Researcher: A glutamate on a strand of the target, an M28 family peptidase, meets both an isoleucine and an arginine from a 79-residue minibinder.

The target sequence is: MNNSARFATVINCMDGRTQLPIINYMRTKFNVDYVDNITEPGPVKVIAEQSNDFQLRSIQQRVMISQDKHGSKHLALVAHYDCTGNHVEKNKQIEQLRKSLETIRLWGFKGMIVGLWVNENWQVEEITFNR

The starting binder is: NPGDDLYLIIRQDGDTHYVIIVLNGVEDEYRMSKNQVKAFRQLFEEYQEELNSLETKEEQAEVLKEIARIAAKVAASDQ

In silico complex, binder last:
């Protein structure tokens, strides 16, 4: 068991174009060695709509595993440009991101929770809401 | 709630940071140094707490104007 390794957690889209940008961003931003990846097609839609309890609980369980087994202190939720699993305009994805973060804050993750956007140039942007 | 439509987008491109204040879908972009972004984030957090404590739309609108004014002032200070 390697207790010195540091982990962060991300709930990201399955879209492969987002994977390396997000992993590299989180490793640098949060000074961690590894990022536990939880993927769904269009995760901000899935969480914001809360229409599939099984899927939602599965995501939550994997987040809690990352916290409880790896000690993750940072959790990111990702929305991104050109998401085929969530075929809506950016402003709608940002609204879903906000609602999803509100939901995630109820799951008992004890670390920092952040929203991220991957733009049309595949650069990672931090989204900070007023609440 | 007026504050619900307020958010920041922060992007770094080399040594330049772009801070975009989005209010009701309208984006105002500011170029900031690393130190200016740090100062602005701290102030933004203080105003978020104030916004969340206000009850009237008129009071919230005044705070939102102040946030925009401060962002412009912070960005201008780095010439």
């Amino acid at each position: 068991m390697n207790n010195s390794a540091r982990f962060a957690t991300v709930i990201n889209c399955m879209d492969g174009r987002t994977q390396l940008p997000i992993i590299n961003y989180m490793r640098t931003k949060f000074n961690v060695d590894y990022v536990d990846n939880i993927t769904e097609p269009g995760p901000v839609k899935v969480i914001a709509e809360q229409s599939n309890d099984f899927q939602l609980r599965s995501i939550q369980q994997r987040v809690m595993i990352s916290q409880d087994k790896h000690g993750s202190k940072h959790l990111a939720l990702v929305a991104h440009y050109d998401c085929t699993g969530n075929h809506v305009e950016k402003n709608k994805q940002i609204e879903q991101l906000r609602k999803s973060l509100e939901t995630i804050r109820l799951w008992g993750f004890k670390g920092m929770i952040v929203g991220l956007w991957v733009n049309e140039n595949w650069q990672v942007e931090e989204i900070t809401f007023n609440r | 709630n007026p504050g619900d439509d307020l958010y920041l987008i922060i992007r770094q491109d080399g040594d330049t940071h772009y801070v975009i204040i989005v209010l009701n879908g309208v984006e105002d972009e500011y170029r900031m140094s690393k130190n200016q972004v740090k100062a602005f984030r701290q102030l933004f957090e203080e105003y978020q707490e104030e916004l969340n404590s206000l009850e009237t739309k008129e009071e919230q609108a005044e705070v939102l104007k102040e946030i925009a004014r401060i962002a412009a002032k912070v960005a201008a200070s780095d010439q």

How do they fit together?

Modeller: Every structure and effect here comes from prediction, with no binding measured. The binder's first strand pairs, backbone to backbone, with target Glu126 and Thr128. That glutamate is the adjacent Glu125, and the binder's first helix also reaches this stretch.

Researcher: Binder Asp13, in the first strand, and Ile70, in the second helix, make no steady target contact. Is Asp13Glu+Ile70Ala expected to increase affinity?

Modeller: Yes, an increase is expected, and this becomes the working design. Glu13 hydrogen-bonds to target Gln123, plausibly through its longer reach, while Ala70 stays out of contact. Neither change can be credited alone.

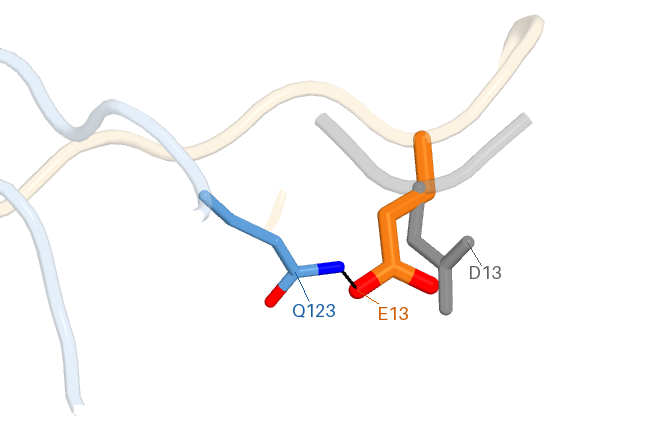
Asp13Glu beside target Gln123, with the old side chain gray, the new one orange and target residues blue. The close-ups each come from a single predicted structure, whose polar contacts are dashed; the text goes by what most predictions agree on, which may be fewer bonds.

Researcher: Binder Arg11 lies against target Gln123 and salt-bridges Glu125. Arg41, in the first helix, salt-bridges target Glu126 near the like-charged Lys29. What would you expect Arg11Gln+Arg41Met to do to binding?

Modeller: Probably weaken it greatly. Gln11 hydrogen-bonds to target Glu125, Met41 only grazes Thr128, and binder Glu13 and Phe44 each lose a contact. Removing the positive partners of those glutamates is a likely cause.

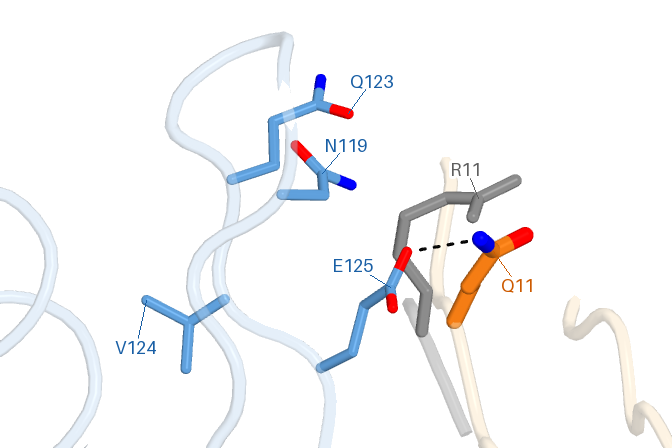
Arg11Gln with target Asn119, Gln123, Val124 and Glu125.

Researcher: Binder loop residue Asp4 salt-bridges target Arg131. On the strand, Tyr7 rests against target Ile94, Ile127 and Phe129, and Leu8 against Thr128. Would Asp4Tyr+Tyr7Val+Leu8Ser be a step backward?

Modeller: No, the prediction is more like standing still. Tyr4 brushes target Asn130, Val7 reaches only Phe129, and Ser8 keeps just the backbone bond. New salt bridges, from binder Asp5 to target Arg98 and binder Glu45 to target Arg131, may offset the losses.

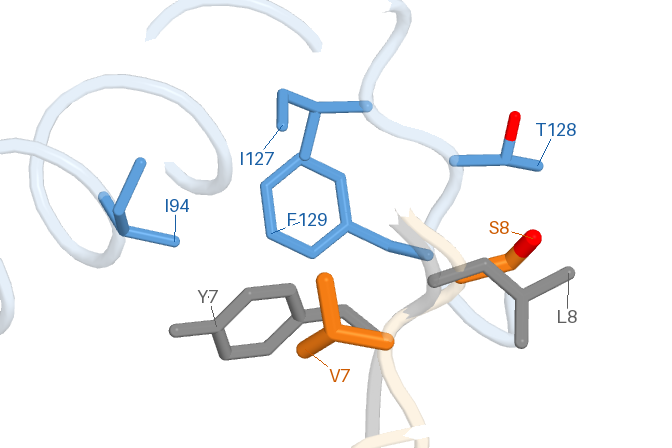
Tyr7Val+Leu8Ser with target Ile94, Ile127, Thr128 and Phe129.

Researcher: Binder Asn1 has no steady contact, helix residue Asn52 skims target Asn130 and Arg131, and Arg11 pairs with target Glu125. Might Asn1Asp+Arg11Glu+Asn52Thr bind more poorly?

Modeller: Yes, much poorer binding is expected. No reliable bound arrangement emerges, so repulsion between Glu11 and target Glu125 is only an inference.

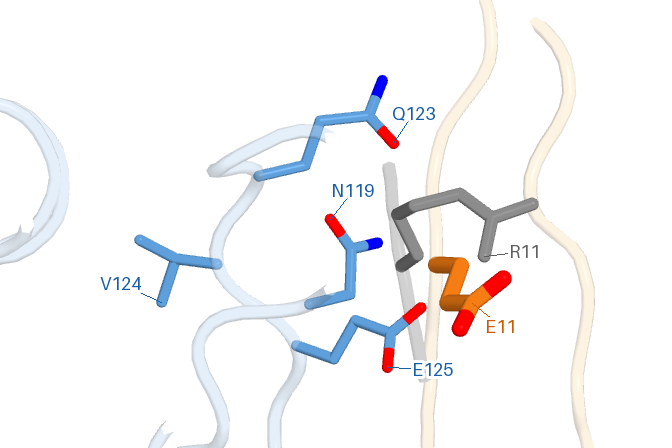
Arg11Glu, laid onto the earlier design's pose, near target Gln123 and Glu125.

Researcher: Binder Ile9 lies across target Glu125 and Ile127, while Leu8 and Arg41 meet target Thr128 and Glu126 respectively. Is Leu8His+Ile9Gly+Arg41His expected to increase affinity?

Modeller: No; a large decrease is expected, and the binder cannot be placed with confidence. Glycine removes a side chain and favors strands poorly, which may compound the loss of arginine's charge.

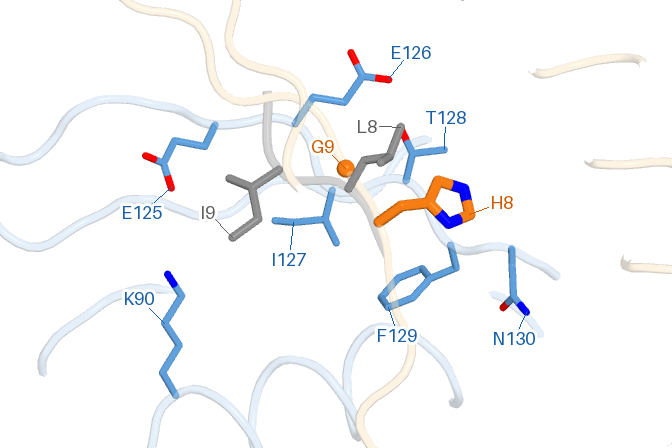
Leu8His+Ile9Gly, overlaid on the earlier pose, near target Glu125, Ile127 and Thr128.

Researcher: Binder Gly3 hydrogen-bonds through its backbone to target Asn130, Tyr7 covers the hydrophobic patch around target Ile127, and Leu8 touches target Thr128. What would Gly3Pro+Tyr7Trp+Leu8Ser do to binding, if anything?

Modeller: It is predicted to weaken it sharply. Trp7 still covers the patch, but Pro3 loses contact, Ser8 keeps only its backbone bond, and binder Gln48 releases target Phe129. Binder Asp5 gains a salt bridge to target Arg98. Since an earlier mutant tolerates Ser8, I suspect the proline, the tryptophan or the combination.

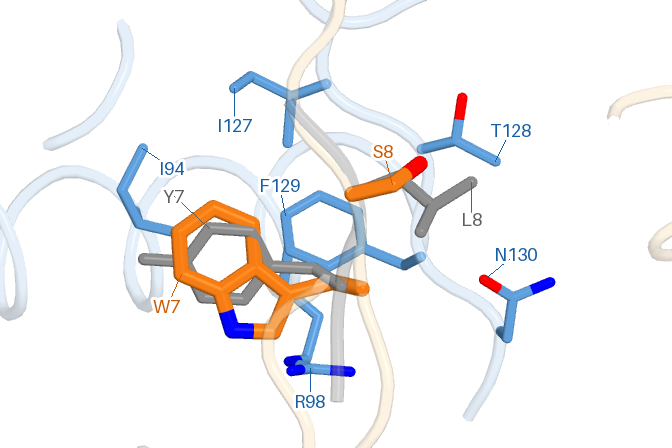
Tyr7Trp+Leu8Ser with target Ile94, Ile127, Thr128 and Phe129.

Researcher: Binder helix residue Gln48 hydrogen-bonds to the backbone of target Phe129 and Asn130, with Asn52 lightly touching nearby. Binder Glu13 bonds to target Gln123. Would Glu13Gln+Gln48His+Asn52Gln set the binder back?

Modeller: No, predicted binding stays about level. Gln13 and Gln52 make no steady contact, but His48 hydrogen-bonds to target Asn130 and leans on Arg131, and binder Arg41 gains a bond to target Thr128. These exchanges may balance.

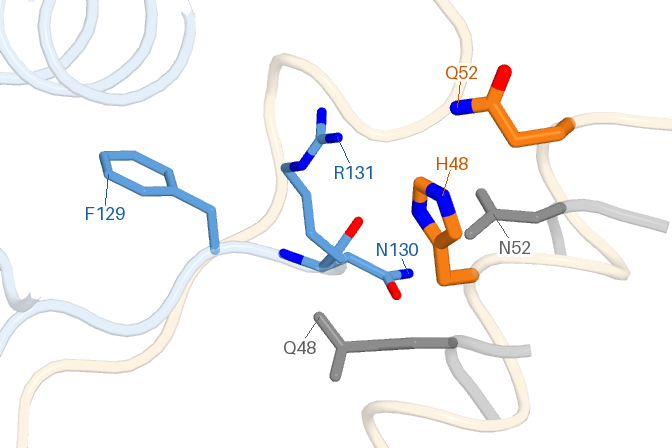
Gln48His+Asn52Gln with target Phe129, Asn130 and Arg131.

Researcher: Binder Ile10 pairs its backbone with target Glu126, beside Arg11's salt bridge. Might Ile10His+Arg11His bind more poorly?

Modeller: No; similar binding is expected. His10 keeps the pairing, and His11 hydrogen-bonds to target Glu125. Binder Glu13 loses its bond, while Arg41 gains one to target Thr128 and leaves Lys29 behind. In this combination, a polar contact apparently can replace the salt bridge.

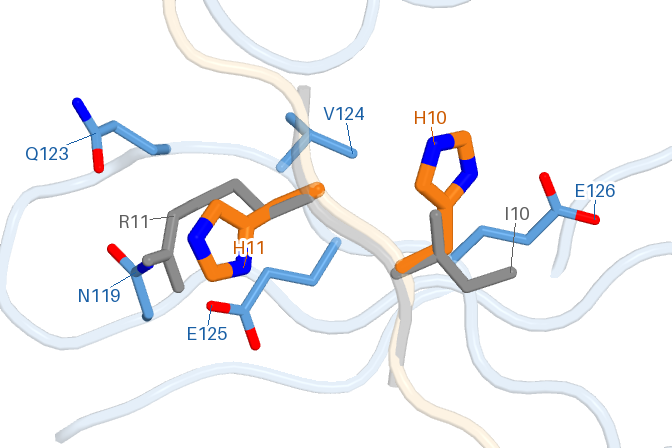
Ile10His+Arg11His with target Gln123, Glu125 and Glu126.

Researcher: Binder Asn1 sits free of the target, whereas Arg11 engages target Gln123 and Glu125. Is Asn1Gln+Arg11Leu expected to raise affinity?

Modeller: No; a steep drop is expected. Gln1 remains free, and Leu11 touches the same residues as arginine but offers neither charge nor a side-chain hydrogen bond. Covering a carboxylate without a polar partner is probably costly.

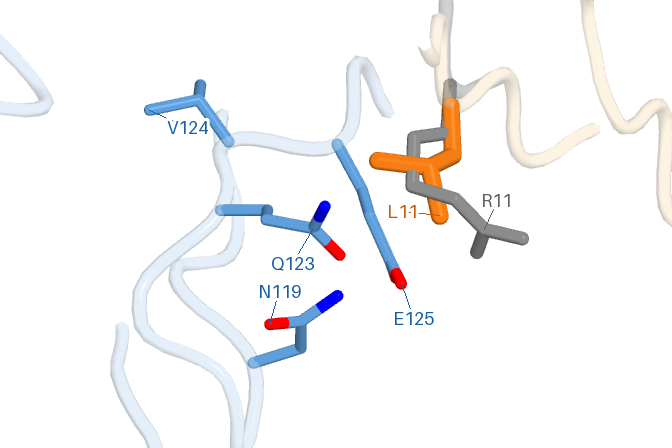
Arg11Leu with target Asn119, Gln123, Val124 and Glu125.

Researcher: On the binder's strand, Leu6 rests on target Asn130 and Leu8 on target Thr128. What would you expect from Leu6Val+Leu8Thr?

Modeller: Much weaker binding is predicted. Val6 keeps its contact and adds a backbone bond to target Asn130, while Thr8 retains only backbone pairing. The contacts explain this poorly, since an earlier mutant loses that same leucine contact without evident cost.

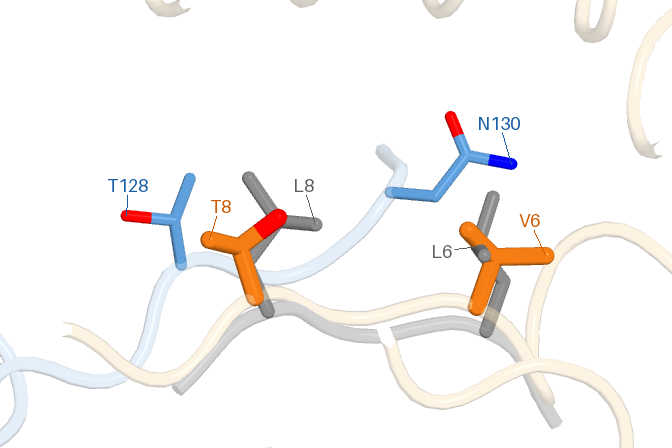
Leu6Val+Leu8Thr with target Thr128 and Asn130.

Researcher: Binder Leu8 and Ile10 pair with target Thr128 and Glu126, and binder Gln48 holds the target loop beyond. Would Leu8Tyr+Ile10Lys+Gln48His be a step backward?

Modeller: Yes, modelled binding worsens greatly, leaving no trustworthy complex to inspect. His48 is tolerated elsewhere, so added bulk and charge on the pairing strand seem likelier causes.

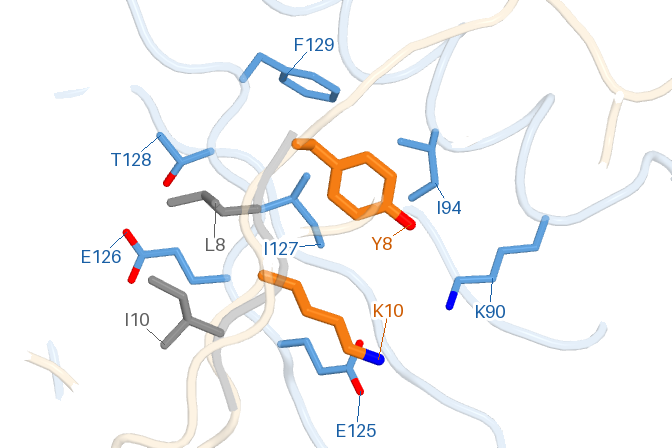
Leu8Tyr+Ile10Lys, superposed on the earlier pose, near target Glu126, Ile127 and Thr128.

Researcher: Binder Tyr7 and Ile9 share target Ile127, and Ile10 bonds to the backbone of target Glu126. Would you expect Tyr7Leu+Ile9Phe+Ile10Tyr to destabilise the complex?

Modeller: Yes, it is predicted to be less stable. Phe9 additionally reaches target Lys90, Ile94 and Trp117, and Tyr10 stays paired. However, Leu7 misses target Ile127, and binder Gln48 no longer rests against target Asn130. A wider reach may not mean a better fit.

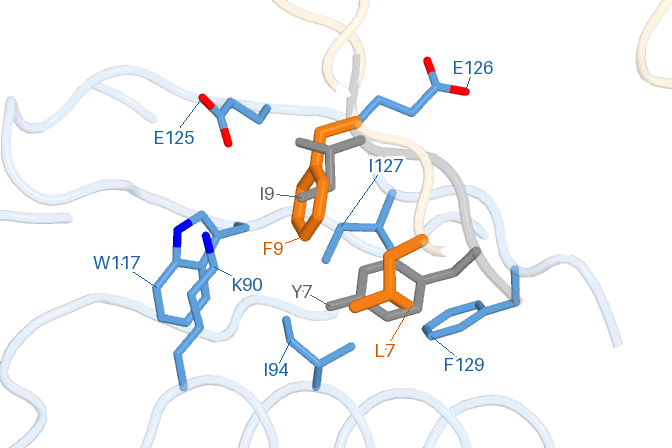
Tyr7Leu+Ile9Phe with target Lys90, Ile94, Trp117, Ile127 and Phe129.

Researcher: Binder Ile9 spans target Glu125 and Ile127, next to Ile10's backbone pairing. Might Ile9Lys+Ile10Lys bind more poorly?

Modeller: Yes, far poorer binding is expected. The pairing survives, Lys9 salt-bridges target Glu125, and binder Glu27 salt-bridges target Lys90. But Lys9 also approaches that positive Lys90, and binder Phe44 loses target Thr128. Crowded positive charge may outweigh the gains.

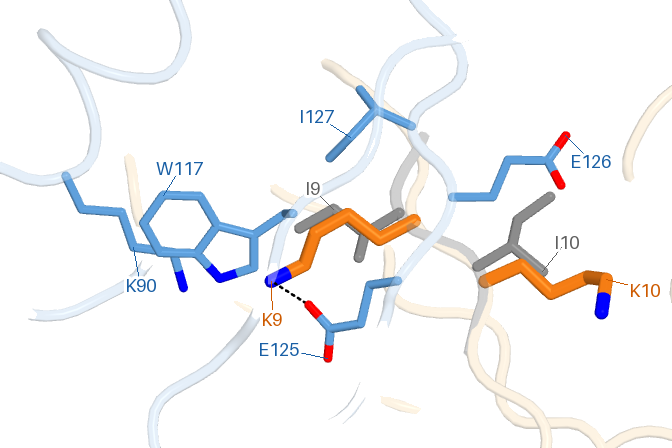
Ile9Lys+Ile10Lys with target Lys90, Glu125, Glu126 and Ile127.

Researcher: Take those same isoleucines plus binder helix residue Phe44, which touches target Thr128 and Asn130. Is Ile9Lys+Ile10Glu+Phe44Tyr expected to increase affinity?

Modeller: No; little change is expected. Lys9 makes the same contacts as in the previous mutant, Glu10 stays paired with target Glu126 despite their like charges, Tyr44 loses contact, and binder Arg41 trades its salt bridge for a hydrogen bond to target Thr128. Lysine beside glutamate may be easier to accommodate than adjacent lysines, though Tyr44 clouds the comparison.

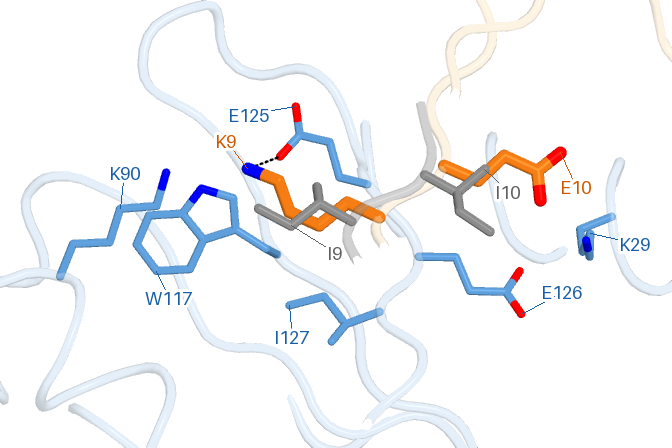
Ile9Lys+Ile10Glu with target Lys29, Lys90, Glu125 and Glu126.

Researcher: At the binder's tip, Asn1 has no steady partner and Pro2 just brushes target Asn130. What would Asn1Trp+Pro2Asn do to binding?

Modeller: Probably nothing, by the prediction. Trp1 takes over the glancing contact from position 2, and binder Phe44 slips off target Thr128. The tip seems to contribute little.

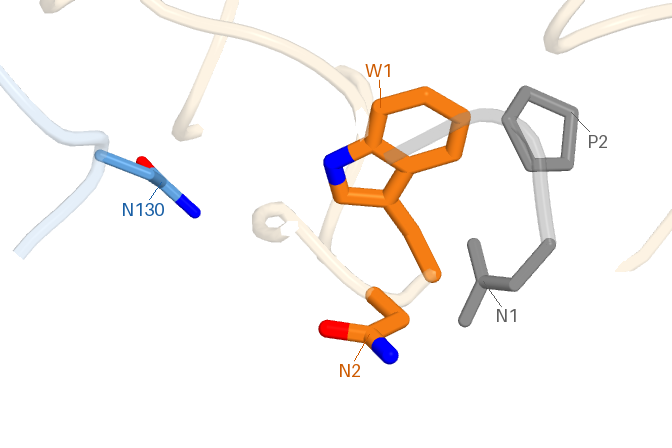
Asn1Trp+Pro2Asn near target Asn130, with the old binder laid onto the new pose.

Researcher: Binder Tyr7 covers target Ile94, Ile127 and Phe129, and Arg11 bridges to target Glu125. Would Tyr7Ser+Arg11Trp be a step backward?

Modeller: Yes, a large one in predicted binding, with no dependable placement on the target. Serine is presumably too small for the patch, and tryptophan cannot match the glutamate's charge, but their effects cannot be separated.

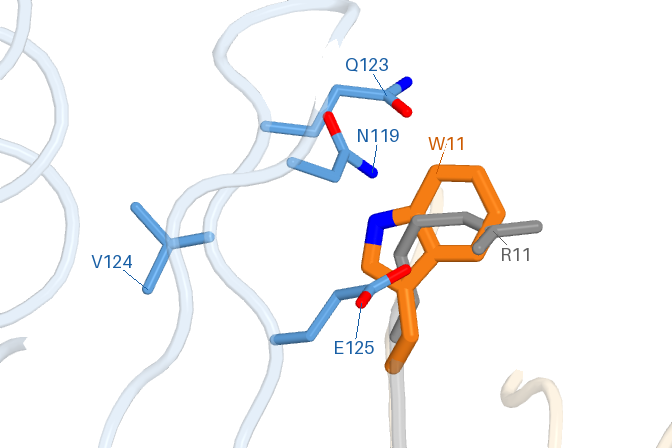
Arg11Trp, overlaid on the earlier pose, near target Gln123 and Glu125.

Researcher: Binder Leu6 and Gln48 both touch target Asn130, and Arg41 salt-bridges target Glu126 close to Lys29. Would you expect Leu6Gln+Arg41Lys+Gln48Met to destabilise the complex?

Modeller: No, the complex is predicted to be stabilised, and this becomes the working design. Lys41 keeps the salt bridge without crowding target Lys29, Met48 lies against target Asn130, and Gln6 disengages. Binder Asp4 now salt-bridges target Arg98, though near Glu102, while binder Glu13 and Phe44 lose target Gln123 and Thr128 respectively. Better charge placement may explain the gain, but no change is isolated.

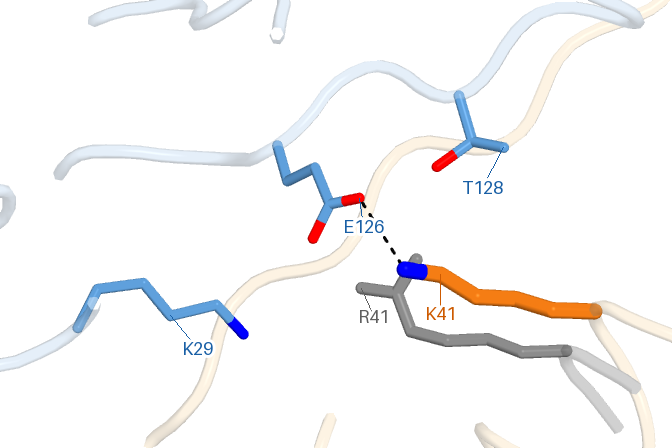
Arg41Lys with target Lys29, Glu126 and Thr128.

Researcher: Which design ranks highest overall?

Modeller: The one carrying Leu6Gln+Asp13Glu+Arg41Lys+Gln48Met+Ile70Ala. It is predicted to bind far better than the start, with a confidently modelled interface.

Its sequence is: NPGDDQYLIIRQEGDTHYVIIVLNGVEDEYRMSKNQVKAFKQLFEEYMEELNSLETKEEQAEVLKEIARAAAKVAASDQ

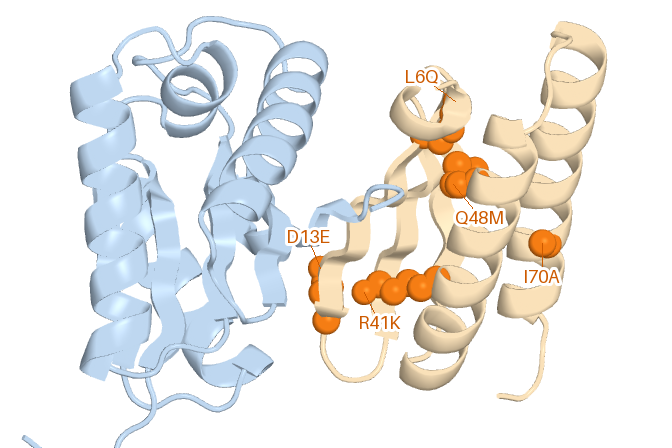
The final complex, with the target pale blue, the binder pale orange and side chains that differ from the start as orange spheres.

Researcher: What does this target want from a binder?

Modeller: The predictions favor a strand paired with target Thr128 and Glu126 through binder Leu8 and Ile10, with Tyr7 and Ile9 covering the target's hydrophobic patch around Ile127. Binder position 11 is best as a polar partner for target Glu125: arginine, or histidine alongside His10. From the helix, they favor Lys41 facing target Glu126 and Met48 against target Asn130, in company with binder Gln6, while binder Asp4 reaches target Arg98.

They disfavor hydrophobic or acidic side chains at binder position 11, the Gln11 and Met41 pair that strips the salt bridges, and glycine or adjacent lysines in the pairing strand. Most mutants that replace Leu8 also fare badly. These preferences all come from combined changes, so each may depend on its neighbours.